# A minibinder for a sigma-70 region 4 domain protein

A phenylalanine stood out among the aliphatic and charged side chains of a helical site on the target, an RNA polymerase sigma-70 region 4 domain-containing protein from Mycoplasmatota. All structures and binding effects described here came from computation, and none was measured.

Target sequence: MNDVKEYLSRYHNTKVKIQKLQALVDEYIRLANEIPGIQFDAIRVDGGKNLKVPFEKWILKALDYELEIKDTETNLPIIKADILKTIEQLKDSEKERVLILRYIDWLTWNQIADEMYISRSTVKRWHLKALSLLKI

Starting binder sequence: MSEEPVKIVEKPLERAKSRGLEGVAEILSDLLEFVKNFEKSGGSPEDLAKEVIKAIKRIRESQ

The two are predicted to dock like this:
């Protein structure tokens, strides 16, 4: 059951990973443009050593993150298609729609209930049944 | 300096080439040439940062 949820959540989790990396790169760029001196004064170790992280090294680290974003973005449609193919195996259009709305569109239970014109309790019941029928 | 900027750019370039990201590889090749000259000439860290930021923006706009 938890393994099925984790598998179905891969599309959302990958989008969250991309968002987190984008925010990290944007922060590095903001710091580089706004306060250049801070970038050269990164770390001081007690005991007399000054372990500065060279500005070029951490901005070059941001470059590496940007490439990881690009690579991860190419995987998104593949992950989505794999999940949709797995959901299709249910052969039950209503339960398939619950899973698509939940794991691809990431709607809340209330939003899914509104979209499908059913109660929230029915959505949760159909979701639980759909998870029990899937094999990954 | 134990980690050289040239080596740091070469790794992402090789990865972009191996993945067939030709637009990204071209951008990183341009940056690599700048970094090689930067290391030899001893340019300012600010100039290096501007070129890396320019490369990041170009990568975001590429397919």
């Amino acid at each position: 059951m938890n393994d099925v949820k984790e598998y179905l959540s891969r599309y959302h989790n990958t989008k969250v990973k991309i968002q987190k990396l984008q925010a990290l790169v944007d922060e590095y760029i903001r710091l580089a443009n706004e306060i250049p001196g801070i970038q050269f004064d990164a770390i001081r170790v007690d005991g007399g050593k000054n372990l500065k992280v060279p500005f070029e090294k951490w901005i070059l680290k941001a470059l590496d993150y940007e490439l990881e974003i690009k690579d991860t973005e190419t995987n998104l449609p593949i992950i989505k298609a794999d999940i949709l193919k797995t959901i299709e195996q249910l052969k039950d259009s209503e339960k398939e729609r619950v899973l698509i709305l939940r794991y691809i569109d990431w709607l809340t239970w209330n939003q899914i209930a509104d979209e499908m014109y059913i109660s929230r309790s029915t959505v949760k019941r159909w979701h639980l049944k759909a998870l029990s029928l899937l094999k990954i | 300096m134990s980690e050289e900027p040239v080596k740091i750019v070469e790794k992402p370039l090789e990865r972009a080439k191996s993945r067939g990201l030709e637009g990204v590889a071209e951008i990183l090749s341009d940056l690599l040439e700048f970094v090689k000259n930067f290391e030899k000439s001893g340019g300012s860290p600010e100039d290096l940062a501007k070129e890396v930021i320019k490369a990041i923006k170009r990568i975001r706009e590429s397919q």

The binder had 63 residues in three helices. Its Ile8, Leu28, Ala49, Val52 and Ile56 lay along a hydrophobic strip formed by target Phe55, Ile59, Leu60 and Leu63, while its Arg15, Arg19 and Arg60 paired with acidic residues nearby. A script chose the mutations, all in the binder. Each variant was built on and compared with the incumbent, the best design up to that point.

## 1. p.Leu21Tyr and p.Ser62Asp

Together, p.Leu21Tyr and p.Ser62Asp strengthened predicted binding, and the variant became the incumbent. In a binder loop, Leu21 had only grazed target Leu67, whereas tyrosine lay against target Lys70 and Asp71 and hydrogen-bonded to the latter. Binder Asp62 kept serine's backbone hydrogen bond to target Lys70 and placed a complementary charge nearby. Either mutation could have supplied the gain.

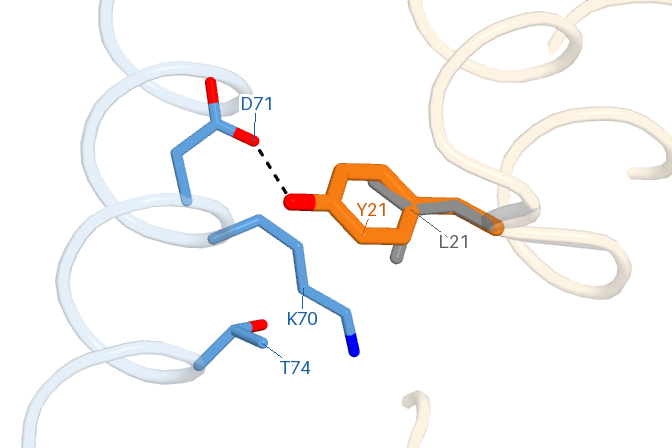
Binder p.Leu21Tyr beside target Lys70, Asp71 and Thr74, with the old side chain gray (overlaid on the new pose), the new one orange and target residues blue. Here and below, any dashes link polar atoms that lie close in one sampled model; the text follows the consensus of the predictions, so the two can differ.

## 2. p.Pro12Leu

The predicted effect of p.Pro12Leu was positive, and it was carried forward. Proline in the binder's first helix had touched only target Leu67; leucine also reached Leu63 and Asp64. Binder Arg15 regained a salt bridge to target Asp64 that variant 1 had lost. Fuller coverage of the strip probably helped, as may the removal of a proline from a helix.

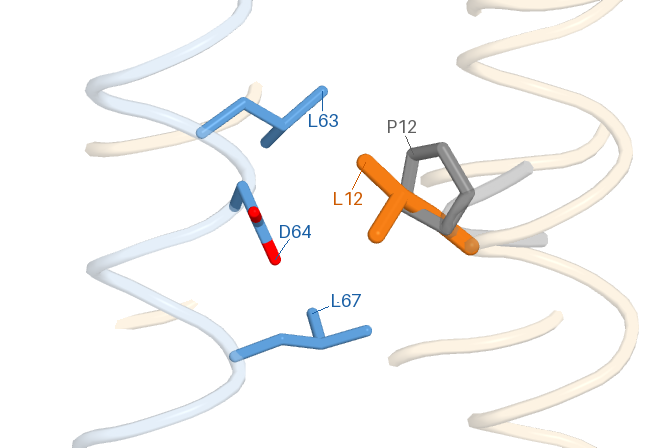
Binder p.Pro12Leu with target Leu63, Asp64 and Leu67.

## 3. p.Leu12Met and p.Lys57Arg

With p.Leu12Met and p.Lys57Arg, predicted binding was essentially unchanged, and the incumbent stayed. Methionine covered the same target residues as leucine, suggesting that another long hydrophobic side chain could serve. Neither lysine nor arginine at binder position 57 made a persistent contact.

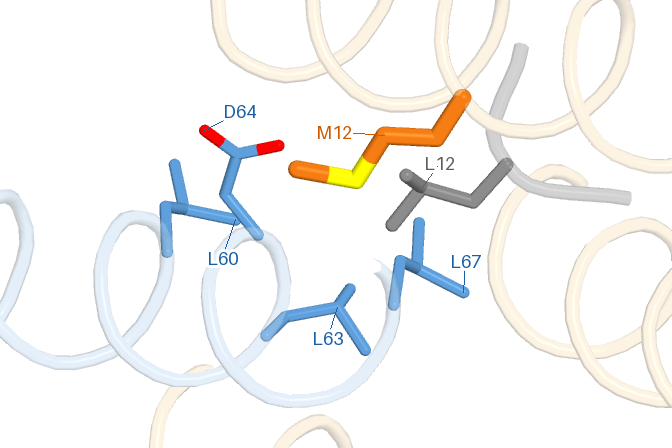
Binder p.Leu12Met with target Leu60, Leu63, Asp64 and Leu67.

## 4. p.Ile56Pro

Predicted binding was far weaker with p.Ile56Pro, which was discarded. Isoleucine in the binder's third helix had nestled among target Val25, Ala62, Leu63 and Glu66, but the variant could not be placed reliably on the target. Proline has less reach and no backbone NH, so it probably compromised both the packing and the helix.

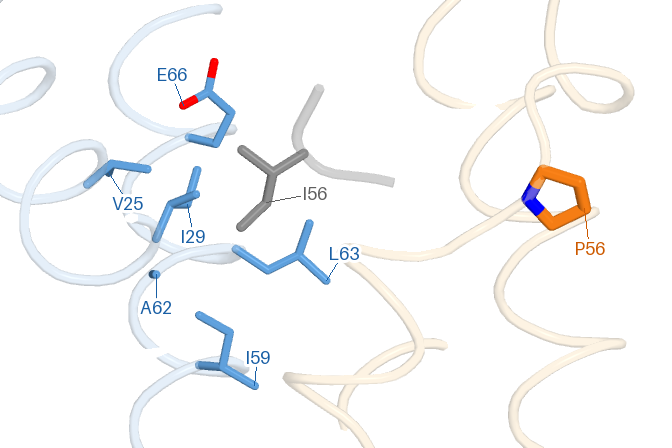
Binder p.Ile56Pro overlaid on the earlier pose, with target Val25, Ile29, Ile59, Ala62, Leu63 and Glu66.

## 5. p.Tyr21Leu

The reversion p.Tyr21Leu had a neutral predicted effect, so tyrosine stayed. Leucine still touched target Asp71 but lost the hydrogen bond and the contact with Lys70. Binder Val24 and Arg19 settled against target Lys70 and Asp71, respectively, perhaps compensating. In this background, the tyrosine appeared dispensable.

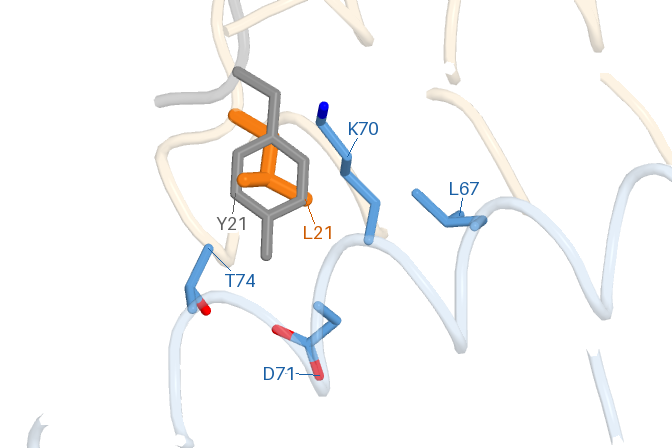
Binder p.Tyr21Leu with target Leu67, Lys70, Asp71 and Thr74.

## 6. p.Ser2Arg

Introducing p.Ser2Arg left predicted binding about level, and it was not kept. Near the binder's N terminus, a hydrogen bond to target Lys57 gave way to a salt bridge with target Glu56. Trading one polar contact for another at a probably mobile chain end seemed to matter little.

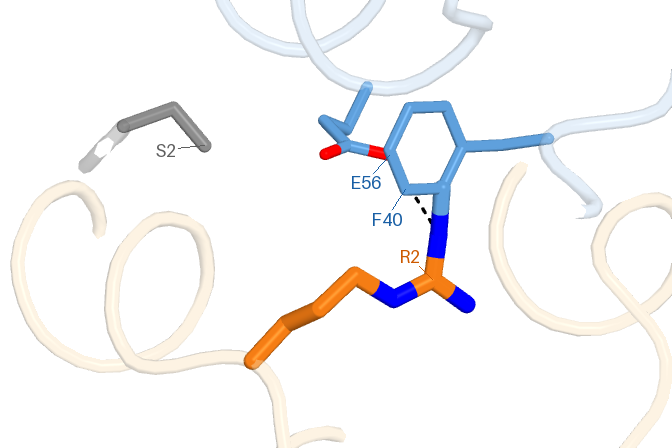
Binder p.Ser2Arg with target Phe40 and Glu56, the old binder overlaid on the new pose.

## 7. p.Glu46Arg and p.Asp62Glu

The pair p.Glu46Arg and p.Asp62Glu made no appreciable difference to predicted binding and was set aside. Early in the binder's third helix, Glu46 had brushed target Gly37; arginine rested on target Pro36 without forming a salt bridge. Binder Glu62 preserved both the negative charge and the backbone hydrogen bond to target Lys70.

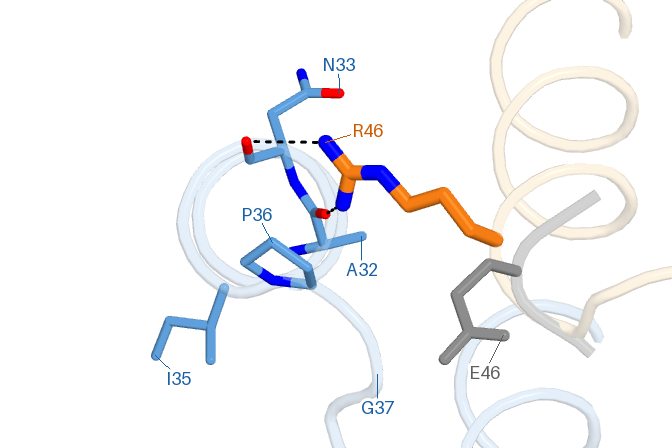
Binder p.Glu46Arg with target Ala32, Asn33, Ile35, Pro36 and Gly37.

## 8. p.Lys57Val and p.Arg60Asp

Combining p.Lys57Val with p.Arg60Asp had a strongly negative predicted effect, and the incumbent held. No dependable pose emerged. Binder Lys57 had lacked a lasting contact, whereas binder Arg60 had bridged target Asp26 and Glu66. An aspartate facing those carboxylates was the likelier cause, although valine could also have destabilized the third helix.

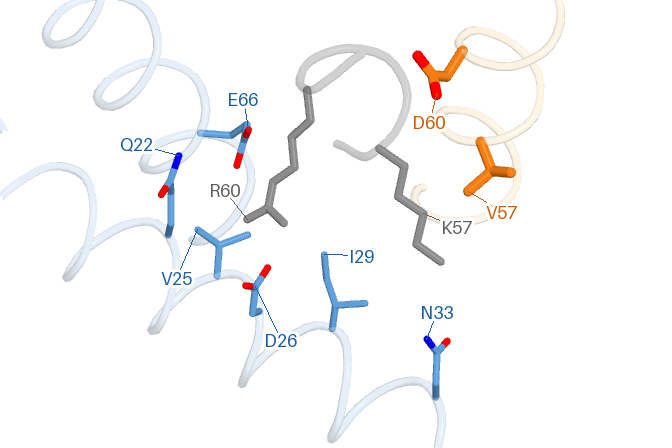
Binder p.Arg60Asp and p.Lys57Val overlaid on the earlier pose, with target Gln22, Val25, Asp26, Ile29, Asn33 and Glu66.

## 9. p.Tyr21Ser and p.Val52Phe

The variant carrying p.Tyr21Ser and p.Val52Phe showed weaker predicted binding and was dropped. Serine lost tyrosine's contacts with target Lys70 and Asp71. In the third helix, phenylalanine added target Leu60 to valine's partners, Ile59 and Leu63, but the binder's first helix lost contacts at Pro5 and Leu12. The ring may have crowded the interface, though the mutations were not separated.

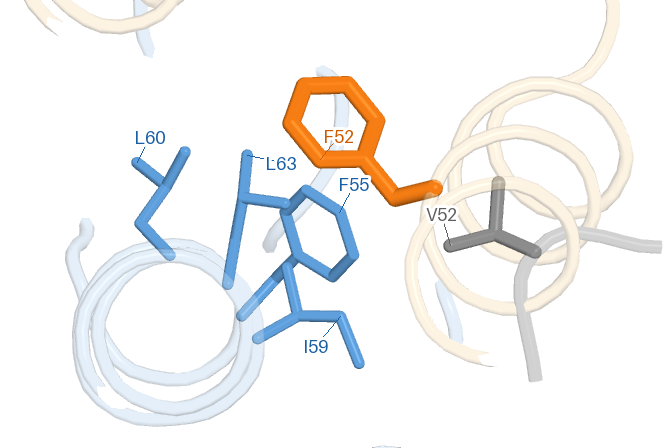
Binder p.Val52Phe with target Phe55, Ile59, Leu60 and Leu63.

## 10. p.Ser2Gln and p.Tyr21Ser

For p.Ser2Gln with p.Tyr21Ser, the predicted effect was neutral, leaving the incumbent in place. Neither new residue engaged the target steadily, so the hydrogen bonds to target Lys57 and Asp71 disappeared at little apparent cost. Tolerance of binder Ser21 here pointed to Phe52 as the likelier liability in variant 9.

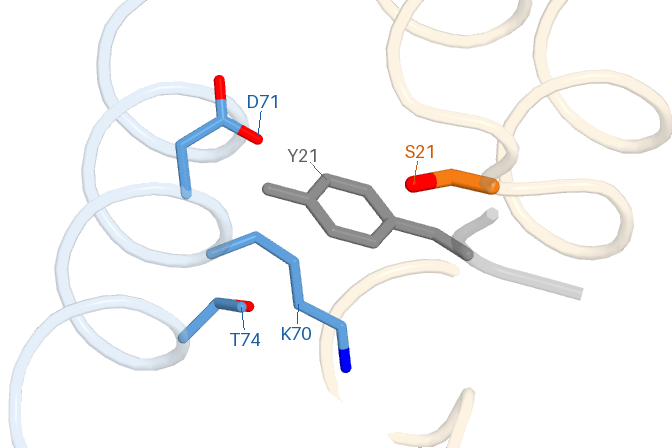
Binder p.Tyr21Ser with target Lys70, Asp71 and Thr74.

## 11. p.Ile8Ala and p.Tyr21Leu

Predicted binding held roughly steady with p.Ile8Ala and p.Tyr21Leu, and neither was retained. Alanine in the first helix only skimmed target Leu60, where isoleucine had sat firmly, and leucine made glancing contacts around target Lys70 and Asp71. As p.Tyr21Leu alone had been neutral, bulk at binder position 8 also seemed optional.

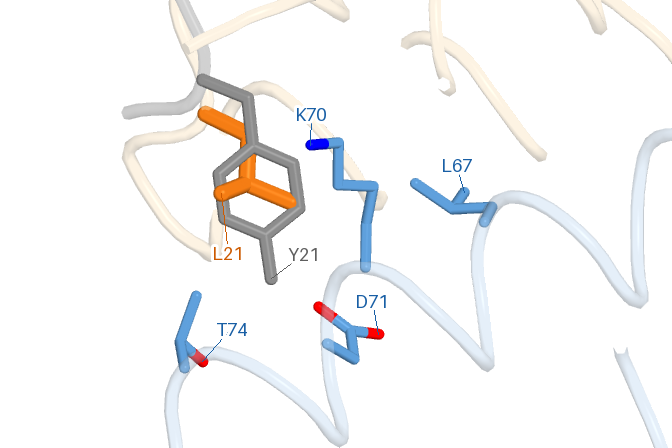
Binder p.Tyr21Leu with target Leu67, Lys70, Asp71 and Thr74.

## 12. p.Arg19Tyr and p.Leu48Met

A negative predicted effect followed p.Arg19Tyr and p.Leu48Met, which were rejected. The binder shifted, and Tyr19 lay against target Asp26 with a hydrogen bond, far along the sequence from arginine's partner, Asp71. Binder Arg15 also lost its bridge to Asp71, and Met48 gave up leucine's contact with target Glu56. Losses at either end of the site could have been responsible.

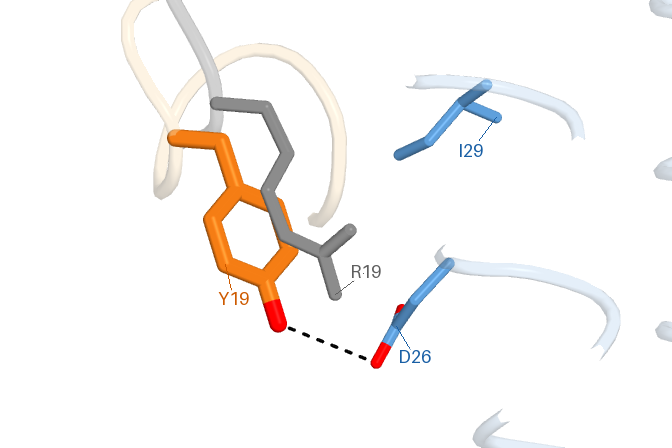
Binder p.Arg19Tyr with target Asp26 and Ile29, the old binder overlaid on the new pose.

## 13. p.Leu12Val and p.Tyr21Glu

With p.Leu12Val and p.Tyr21Glu, predicted binding became much weaker, so the incumbent remained. The shorter valine no longer reached target Leu63, and binder Val52 lost that contact too. Glutamate only grazed target Lys70 and Thr74 and brought negative charge toward Asp71. Exposure of the strip and charge repulsion were both plausible causes.

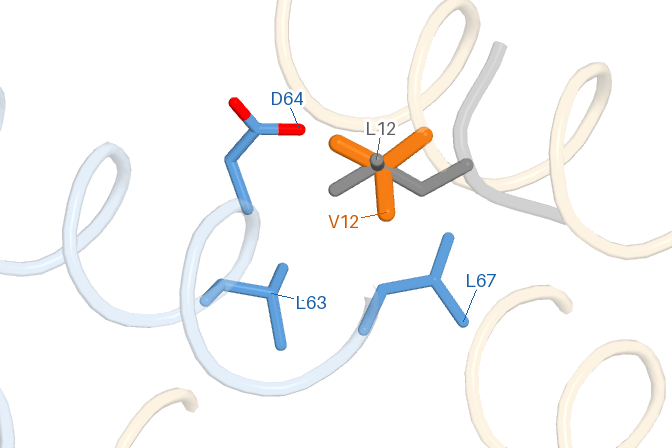
Binder p.Leu12Val with target Leu63, Asp64 and Leu67.

## 14. p.Arg19Lys and p.Val52Ile

The conservative mutations p.Arg19Lys and p.Val52Ile left predicted binding much as it was and were not adopted. Lysine made only marginal contact with target Asp71, losing arginine's salt bridge. Isoleucine kept target Ile59 and Leu63 and added Leu60, as phenylalanine had, but with less bulk. A small loss and a small gain may have cancelled.

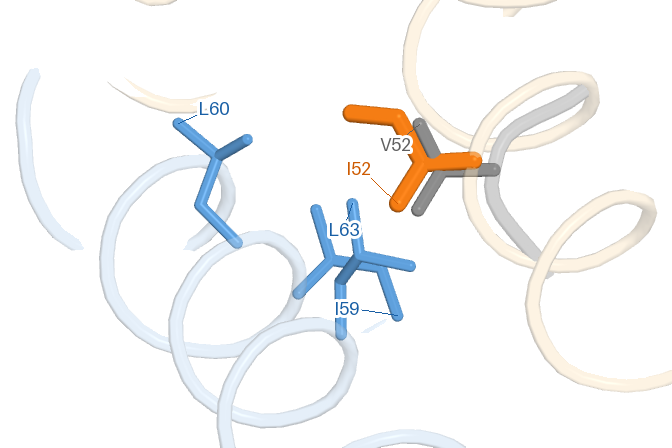
Binder p.Val52Ile with target Ile59, Leu60 and Leu63.

## 15. p.Leu31Tyr and p.Lys57Arg

The predicted effect of p.Leu31Tyr with p.Lys57Arg was sharply negative, and the variant was discarded. It yielded no trustworthy pose. Binder Arg57 had been tolerated in variant 3, which cast suspicion on the tyrosine. Leu31, in the second helix, had scarcely reached target Leu63, so lost contacts explained little; a bulky polar ring may have disturbed the binder's own packing.

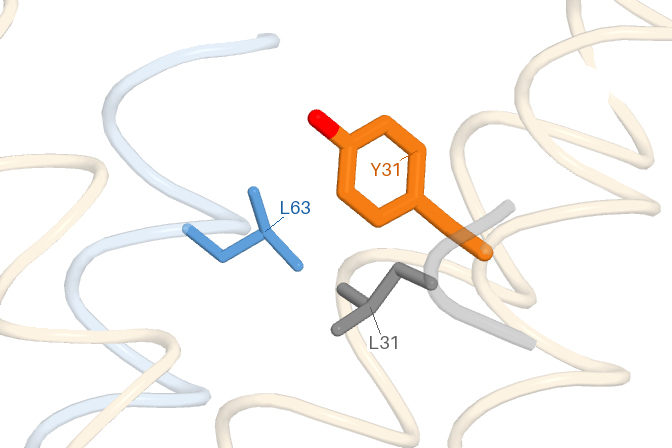
Binder p.Leu31Tyr overlaid on the earlier pose, with target Leu63.

## 16. p.Val24Glu and p.Arg60Met

Far weaker predicted binding accompanied p.Val24Glu and p.Arg60Met, and neither was kept. In the second helix, glutamate turned valine's light touch on target Leu67 and Lys70 into closer packing and a salt bridge with Lys70. Methionine still lay against target Glu66 but could not pair with it or Asp26. As in variant 8, losing binder Arg60 was a likely cause, although a carboxylate beside target Leu67 could also have been costly.

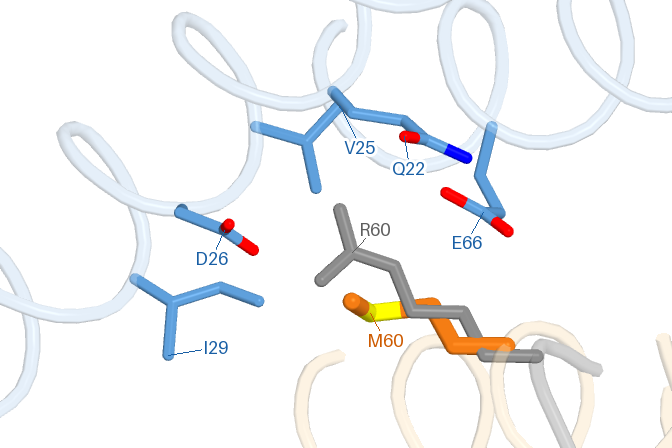
Binder p.Arg60Met with target Gln22, Val25, Asp26, Ile29 and Glu66.

## 17. p.Glu39Thr and p.Leu48Phe

Predicted binding was stronger with p.Glu39Thr and p.Leu48Phe, and this variant became the incumbent. Binder position 39 made no sustained contact before or after. In the third helix, Leu48 had met only target Glu56, whereas phenylalanine also spread over Phe55, Ile59 and Leu60. Covering this hydrophobic patch probably drove the gain, though an indirect contribution from threonine was not excluded.

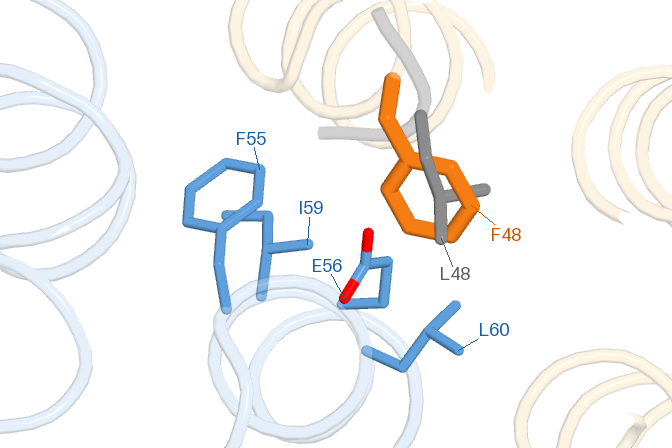
Binder p.Leu48Phe with target Phe55, Glu56, Ile59 and Leu60.

## 18. p.Leu12Phe and p.Leu31Met

Adding p.Leu12Phe and p.Leu31Met had a neutral predicted effect, so the incumbent stood. Phenylalanine kept leucine's contacts and extended to target Leu60, but binder Val52 lost that same partner, suggesting a redistribution of packing. Methionine stayed at the fringe, brushing target Leu60 instead of Leu63.

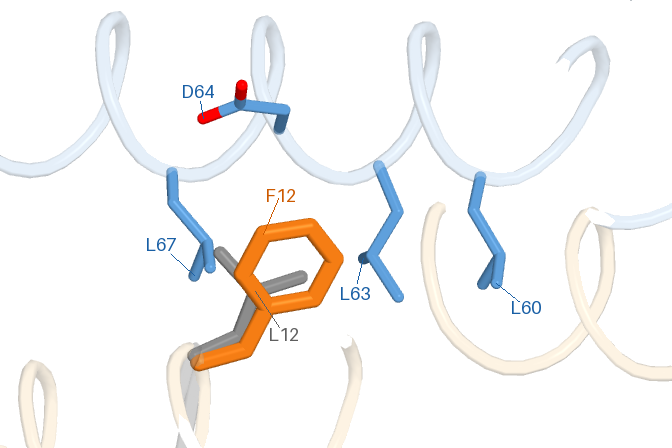
Binder p.Leu12Phe with target Leu60, Leu63, Asp64 and Leu67.

## 19. p.Ile8Leu and p.Phe48Trp

Together, p.Ile8Leu and p.Phe48Trp greatly weakened predicted binding and were rejected. The pose moved, tryptophan lost phenylalanine's contact with target Phe55, and leucine kept target Leu60 but not Lys57. Since binder position 8 had earlier tolerated alanine, an oversized ring at position 48 was the more probable cause.

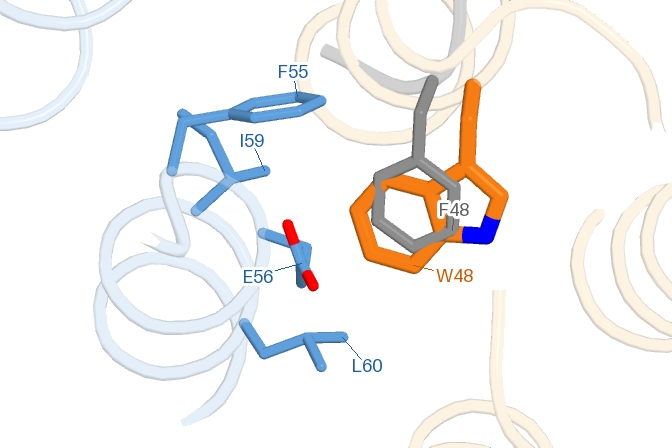
Binder p.Phe48Trp with target Phe55, Glu56, Ile59 and Leu60.

## The resulting design

Variant 17 was the best overall, carrying p.Pro12Leu, p.Leu21Tyr, p.Glu39Thr, p.Leu48Phe and p.Ser62Asp. Its interface was modelled with confidence, and its predicted binding was far stronger than that of the starting design.

Final binder sequence: MSEEPVKIVEKLLERAKSRGYEGVAEILSDLLEFVKNFTKSGGSPEDFAKEVIKAIKRIREDQ

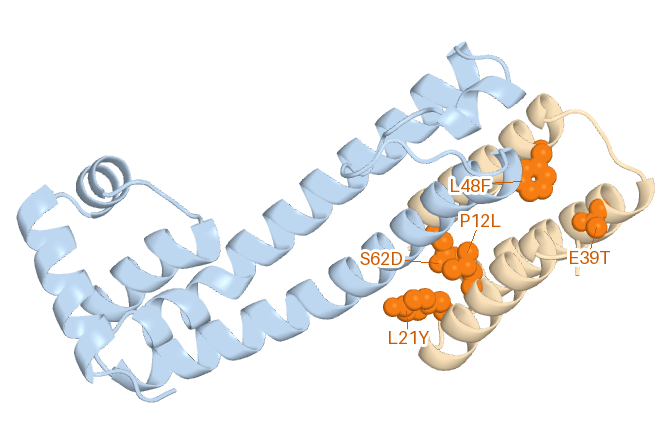
The final complex, with the target pale blue, the binder pale orange and side chains that differ from the start as orange spheres.

## What the target wanted from a binder

The predictions favored well-fitted hydrophobic coverage of the target strip from Phe55 to Leu67. On the binder, this meant leucine at position 12 (methionine and phenylalanine were comparable), phenylalanine at 48, valine or isoleucine at 52, and isoleucine at 56. Only the mutations at 12 (to leucine) and 56 isolated an effect among these positions.

Around the strip, the predictions favored complementary charge, above all binder Arg60 between target Asp26 and Glu66. Binder Arg15 and Arg19 faced target Asp64 and Asp71, and binder Asp62 paired with target Lys70. Binder positions 2, 8, 21 and 46 accepted some substitutions without apparent cost.

The clearest thing to avoid was proline in the binder's helices, at 12 or 56. Evidence from paired mutations also argued against removing the positive charge at 60, shortening 12 to valine, placing glutamate at 21 or 24, and using tyrosine at 19 or 31, tryptophan at 48 or phenylalanine at 52.